# Mutating a minibinder against a Verticillium longisporum hydrolase-fold protein

The surface covered by the binder was a largely hydrophobic face of an alpha/beta hydrolase fold-3 domain-containing protein from Verticillium longisporum, where several helices flanked the edge of a beta sheet. The binder was an 88-residue minibinder.

Target sequence: MGKKPGSEADAHQLRAWFEGFMGNVMRTLPYPEHIHETKIPIQAPDGTIITLHRFATREMAESPTPQPAVLHVHGGGMISSSVSLYAPAIANYVARAGLPFFSVEYRLAPEHPGDGSVTDVYAALGYLSAHAAEWNVDPARLAVMGDSAGGGLAAGAALLA

Starting binder sequence: DDDDDFADEFLSLFDVAIDFLLKAFEAPVDGDDTLEPSGGVTVEVLEDDDDGEVRVLEFKDENGNTVTVILLPRDKPAPLVLVVESPP

A model of the two together, with the target as the first chain:
Amino acid sequence: MGKKPGSEADAHQLRAWFEGFMGNVMRTLPYPEHIHETKIPIQAPDGTIITLHRFATREMAESPTPQPAVLHVHGGGMISSSVSLYAPAIANYVARAGLPFFSVEYRLAPEHPGDGSVTDVYAALGYLSAHAAEWNVDPARLAVMGDSAGGGLAAGAALLA
Amino acid sequence: DDDDDFADEFLSLFDVAIDFLLKAFEAPVDGDDTLEPSGGVTVEVLEDDDDGEVRVLEFKDENGNTVTVILLPRDKPAPLVLVVESPP
């Protein structure tokens, strides 16, 4: 694991460093058995198709009772990371909480600048709320959770909704 | 090593957040002074907007990890927001 770049480093250098760092961390996590990932194409407000990833057990998906759910927003300073990088942690969240998690592959700066990341999270929340029944989710029991920079996006999206 | 320690803290932060989330799904958390979780977790009310029905709570564990809970009006699709952070 290399040293964190200095404050003058550009966004791509910080991205590479963080993804290497977090990749090492995530590789230490065993991936829990029976957590399945399903990719769900959704439309962002600008018409771009982005991906929402459902992490759940078969039992959650097939339960006769709609499940509570969490929309999860990964960290990485809005410039780095992905759902696939965080997948081991997200799967452990499902196993520990006993409920499904949905993680949005929001677009990153600098390629998608401005409020683009929070707008993508907002679209994911709207989709999950409106389409909850399709995924055996109780729309009255939704939460949004974010790690680090993902927390700001989570709060922003929830307030926009 | 350092990577293993970070991963353990990462999941420990989540355990605090999920315990609160599961309780909140059963009943909304009131932002008053009676919110005193056990287990070495402290709580501080950062914002209490009675008119707007927004409350901001900060839970801090013995390791300096924080969970910030934002309680929004119930007509929002996700009135419960959790932000999980480790100390720098």

The binder's first helix lay against the target helices bearing F21, V25, Y93 and R96. Its fourth strand paired with the target backbone at V144, G146 and S148, and the preceding loop met target A158, L159 and A161. All structures and effects on binding described here were computed predictions, plausible perhaps, but never measured.

Each design was made from the working design, meaning the best one so far.

## L82I

With L82I, the predicted affinity of the binder for the target stayed about where it was. In the fourth strand, isoleucine kept leucine's backbone hydrogen bonds to target V144 and G146 and its contact with M145. Either aliphatic shape seemed to fit, and the working design kept leucine.

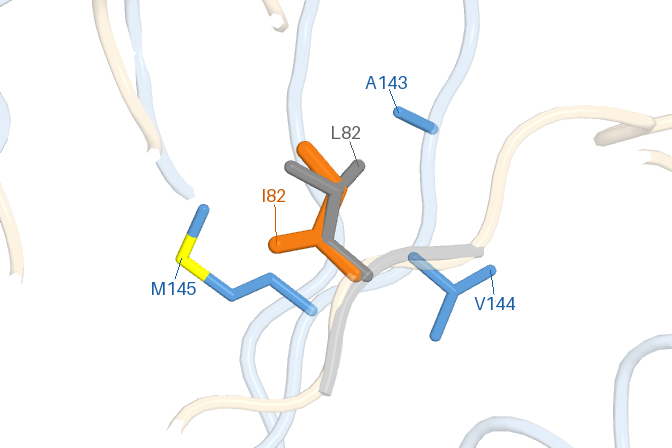
L82I, with the old side chain in gray, the new one in orange, and target A143, V144 and M145 in blue. Dashes in these pictures mark polar contacts in a single prediction; the description keeps to bonds found in a majority of the models.

## F14Q

Carrying F14Q, the binder was predicted to attach more firmly. In the first helix, phenylalanine had rested against target Y93, R96, A97, F101 and M145. Glutamine stayed against Y93 and formed hydrogen bonds to R96 and the backbone of target A89, suggesting that an amide satisfied polar groups that the ring could not. Neighboring contacts also rearranged, with target Y93 exchanging binder F10 for binder I18. F14Q entered the working design.

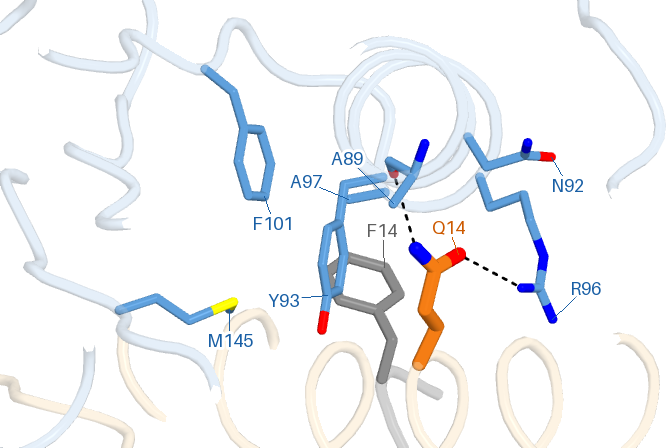
F14Q among target A89, Y93, R96, A97, F101 and M145.

## L72K

Following L72K, the modelled complex showed impaired binding. Leucine in this binder loop had nestled against target A158 and L159, whereas lysine only grazed A158. Binder K76 also lost its hydrogen bonds to the backbone of target L159 and A161. A flexible, charged side chain probably suited this nonpolar patch poorly, and the mutation was dropped.

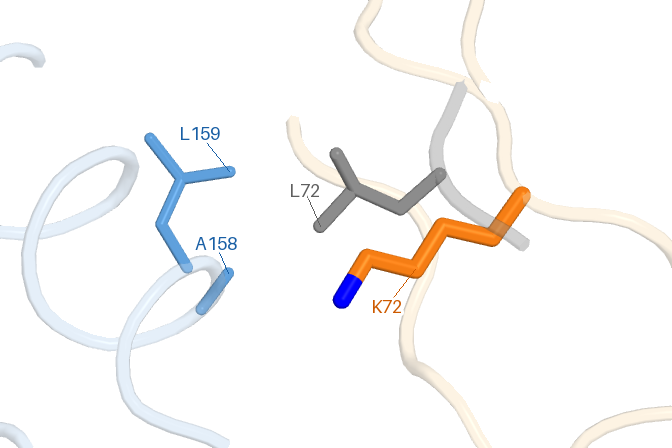
L72K beside target A158 and L159.

## L72Y

L72Y, when placed in the working design, shifted predicted binding unfavorably. Tyrosine held target A158 but gave up L159. Binder K76 again lost its hydrogen bonds, and binder P77 left target A161. The larger ring may have kept the loop from settling, and leucine was retained.

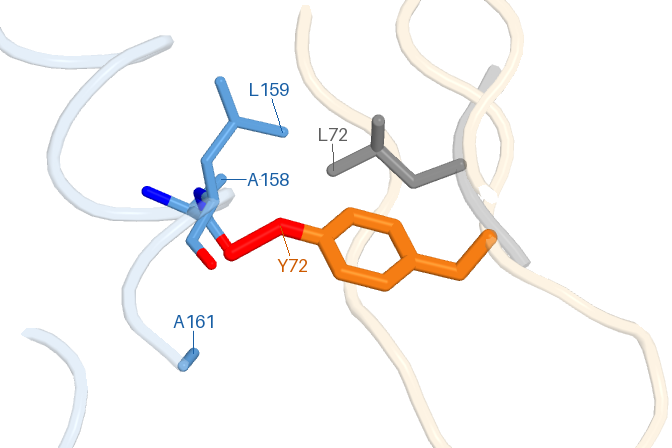
L72Y with target A158, L159 and A161.

## A7E/L22M

The predicted affinity for A7E/L22M was compromised. Both mutations lay in the first helix. Binder A7 had lightly touched target T28 and L29, and glutamate leaned on T28. Binder L22 had brushed target A97 and L99, and methionine brushed only A97. Binder L11 also lost contact with target P30. Neither mutation could be singled out from these modest changes, and both were discarded.

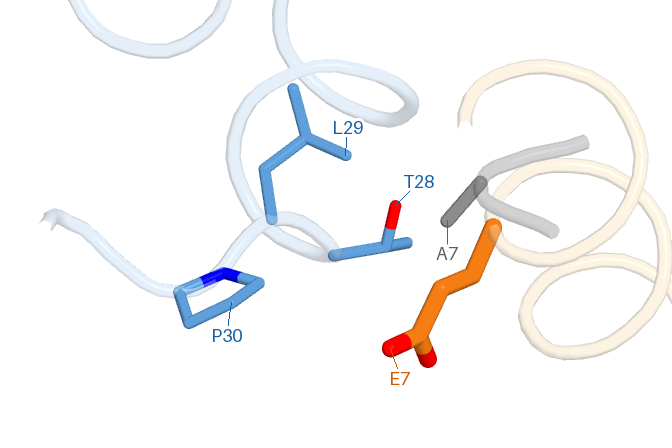
A7E near target T28, L29 and P30.

## V81R

With V81R, the computed affinity fell. Valine in the fourth strand had fitted against target A154 and A155, while arginine made only a glancing contact with target A161. The whole binder shifted, bringing its Q14 to target M145 and D147 and drawing its F10 away from target L29 and A89. The alanine surface probably had neither room nor a polar partner for a long, charged side chain. Valine stayed.

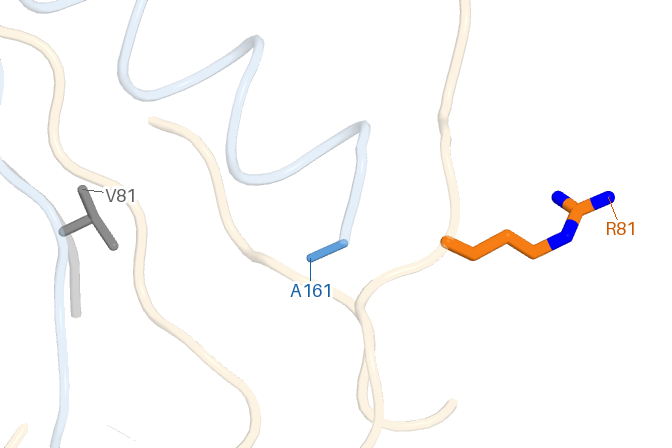
V81R near target A161, with the old binder laid onto the new pose.

## I70L/A78M

Carrying I70L/A78M, the binder was expected to attach with about equal firmness. Position 70, in the third strand, skimmed target A155 with either residue. Alanine at loop position 78 had contacted target L125, L142 and A143. Methionine kept the first two and reached target L71, L128 and V144. This wider hydrophobic contact brought the pair no evident advantage, and it was not kept.

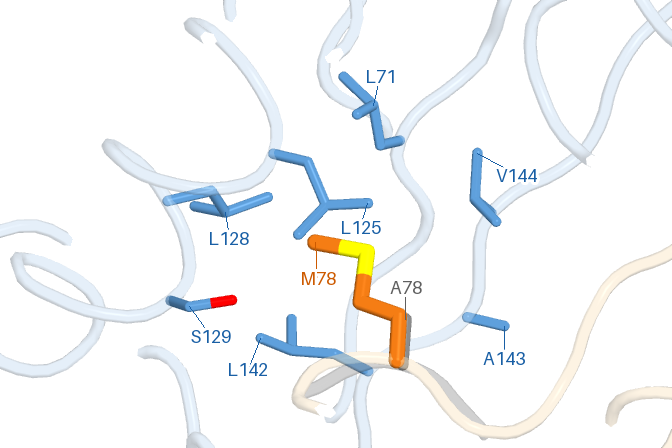
A78M among target L71, L125, L128, L142, A143 and V144.

## L80F/L82I

Following L80F/L82I, the modelled complex showed improved binding. Both strand positions kept their partners: binder residue 80 lay against target A143 and hydrogen-bonded to V144, while binder residue 82 lay against target M145 and hydrogen-bonded to V144 and G146. Binder L11 lost target P30, so the contacts did not explain the gain. L82I alone had been neutral in the starting design, but L80F was not tried alone. The pair entered the working design together.

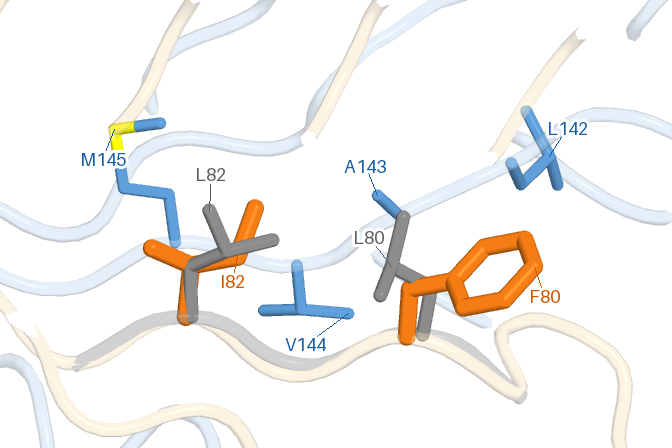
L80F and L82I alongside target L142, A143, V144 and M145.

## D3E

D3E, when placed in the working design, left predicted binding about where it was. Near the start of the first helix, aspartate had just reached target N24 and T28. The longer glutamate lay against target M1, F21, N24 and V25, and binder F10 gained target D147. Contacts so close to a chain end may have been too mobile to matter. Aspartate was retained.

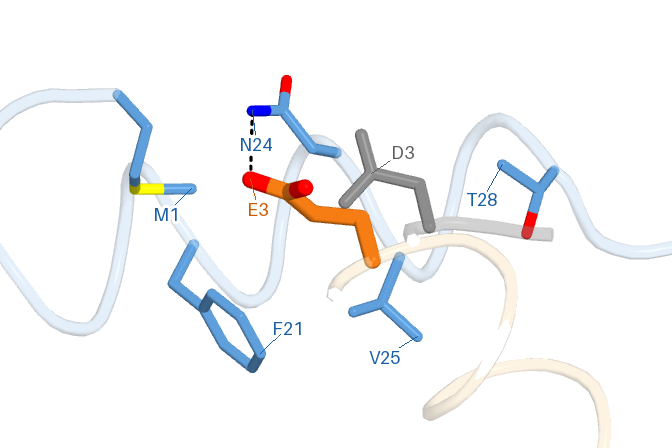
D3E with target M1, F21, N24, V25 and T28.

## F80V

The predicted affinity for F80V was essentially unaltered. Valine preserved the contact with target A143 and the backbone pairing with V144, although binder V84 lost target M145. An aromatic ring therefore seemed unnecessary here. Both valine and phenylalanine favor strands more than leucine does, which might have mattered more than size. The working design kept phenylalanine.

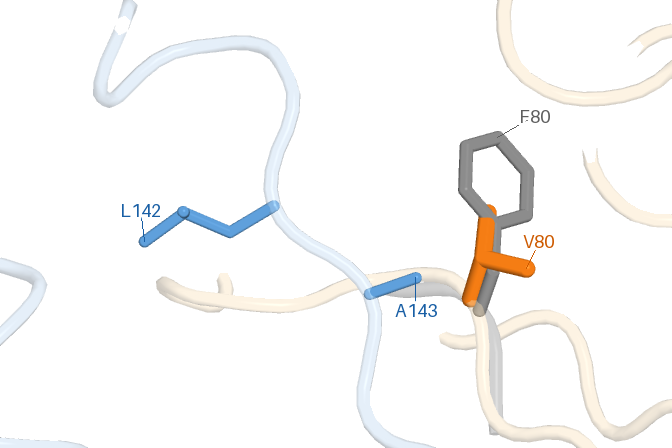
F80V beside target L142 and A143.

## L72Y/P87M

With L72Y/P87M, the predicted affinity fell sharply. Tyrosine this time contacted both target A158 and L159, as leucine had, yet binder K76 and P77 again lost their hold on the target. In the binder's tail, P87 had grazed target M22, and methionine found no lasting partner. The fall was larger than with L72Y alone, which could have reflected P87M or the changed working design. Neither mutation was kept.

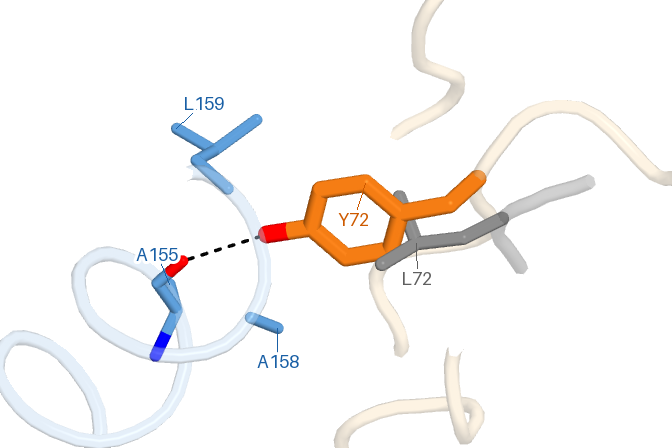
L72Y near target A155, A158 and L159.

## P88F

Carrying P88F, the binder was predicted to attach more firmly. Its terminal proline had only brushed target W17 and F21, whereas phenylalanine settled against F21 and M22. An aromatic ring plausibly covered these hydrophobic side chains more fully. In the first helix, binder A7 regained target L29, and binder F10 moved from target A89 to M22 and V25. P88F joined the working design.

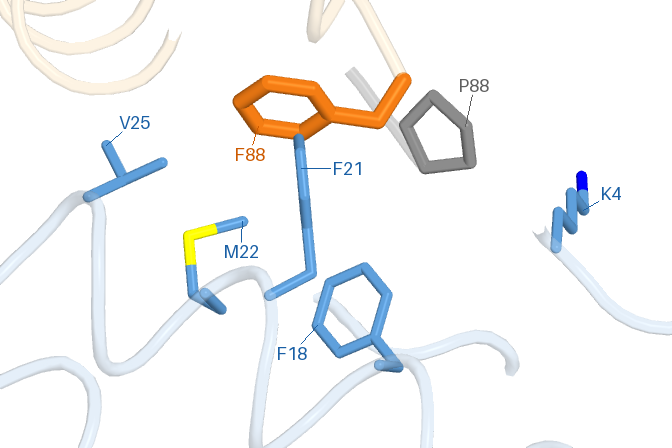
P88F among target K4, F18, F21, M22 and V25.

## D4E

Following D4E, the modelled complex showed essentially unchanged binding. The extra methylene turned a faint contact between the first helix and target T28 into a fuller one with the same charge. Closer contact with this threonine apparently added little, and aspartate stayed.

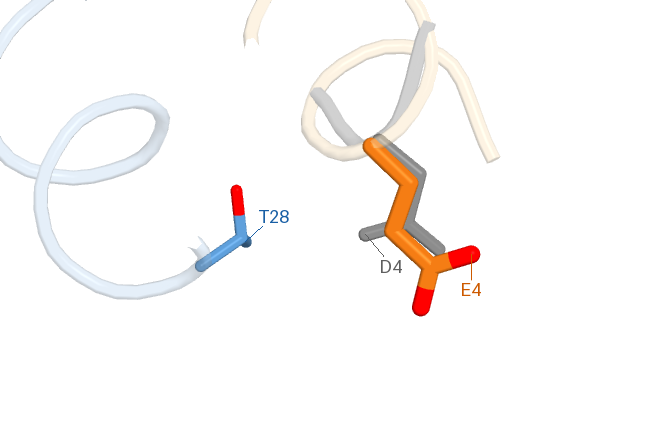
D4E beside target T28.

## E26S

E26S, when placed in the working design, left computed binding much as it was. Glutamate, late in the first helix, had made marginal contact with target R141, and serine had no stable partner. The opposite charges had probably contributed little. The mutation was not carried forward.

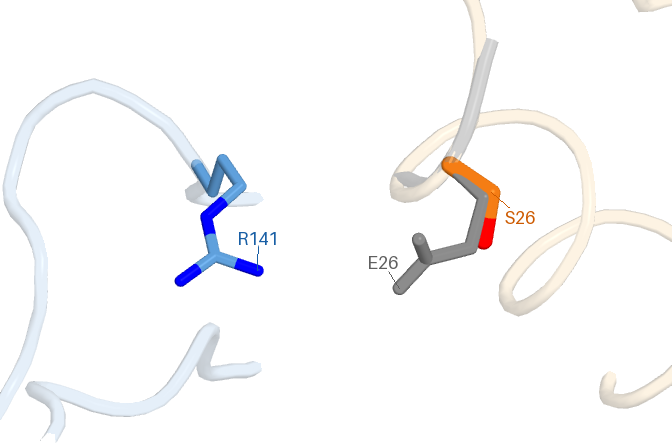
E26S near target R141.

## D4S

The expected affinity for D4S was about the same. Like aspartate, serine only skimmed target T28, while binder F10 traded target V25 for D147. Together with D4E, this suggested that neither charge nor length mattered much at binder position 4. The working design was unchanged.

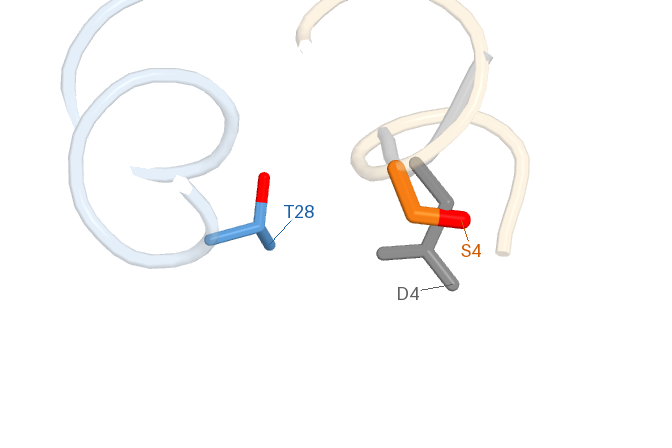
D4S beside target T28.

## A7G/S86L

With A7G/S86L, the predicted affinity fell. Binder A7 had sat against target L29, but glycine only grazed V25, T28 and L29. In the tail, serine's slight contact with target S148 gave way to a leucine with no steady partner. Binder F10 changed partners, and binder Q14 lost its hydrogen bond to target R96. Glycine may have loosened the helix, though its effect could not be separated from leucine's. Both were dropped.

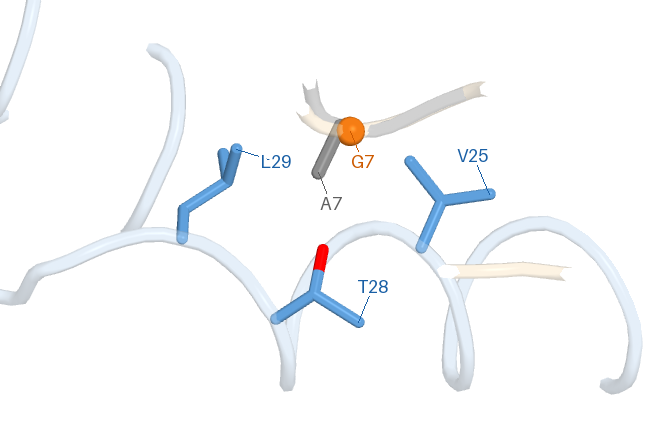
A7G with target V25, T28 and L29.

## L72N

Carrying L72N, the binder was predicted to attach far less firmly. Asparagine reduced leucine's close fit against target A158 and L159 to a faint touch on A158. The other loop contacts survived, so loss of the binder K76 hydrogen bonds could not explain every result at this position. Lysine, tyrosine and asparagine together pointed to a need for leucine's nonpolar character and shape. Leucine stayed.

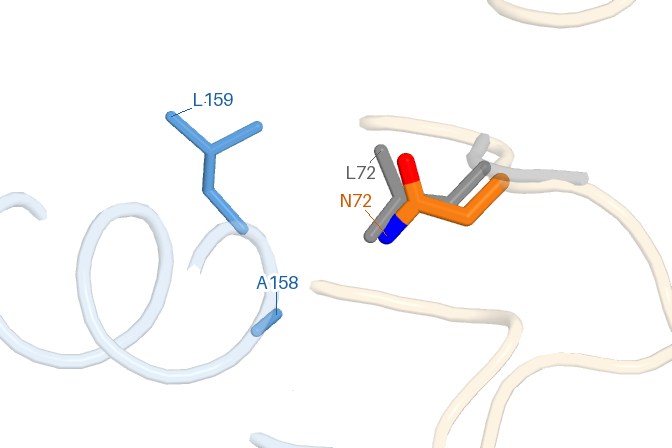
L72N beside target A158 and L159.

## The final design and what the target favored

The best design carried F14Q/L80F/L82I/P88F. It was predicted to bind far better than the start, with a confidently modelled interface.

Final binder sequence: DDDDDFADEFLSLQDVAIDFLLKAFEAPVDGDDTLEPSGGVTVEVLEDDDDGEVRVLEFKDENGNTVTVILLPRDKPAPFVIVVESPF

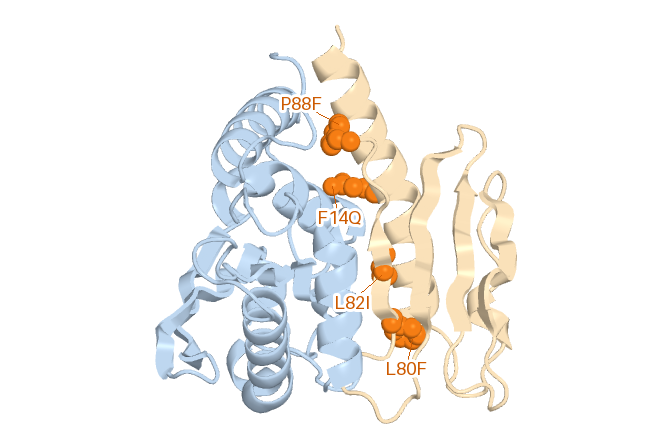
The final complex, with the target in pale blue, the binder in pale orange, and the side chains of F14Q, L80F, L82I and P88F as orange spheres.

The predictions favored a binder strand, positions 80 to 84, paired with the target's sheet edge. They accepted phenylalanine or valine at 80 alongside isoleucine at 82, and preferred compact valine at 81 against target A154 and A155. Binder F6, F10, L11, I18, L21 and F25 formed the helix's hydrophobic face, and binder D15 made a salt bridge to target R96, although none of these was mutated. Elsewhere on the binder, the predictions favored a hydrogen-bonding glutamine at 14, leucine at 72, and an aromatic ring at 88 against target F21 and M22.

They disfavored charged, polar or bulkier replacements at binder position 72, arginine at 81, and the pairs A7E/L22M and A7G/S86L. Added contact from binder positions 3, 4 and 78 brought no predicted gain in the designs tried.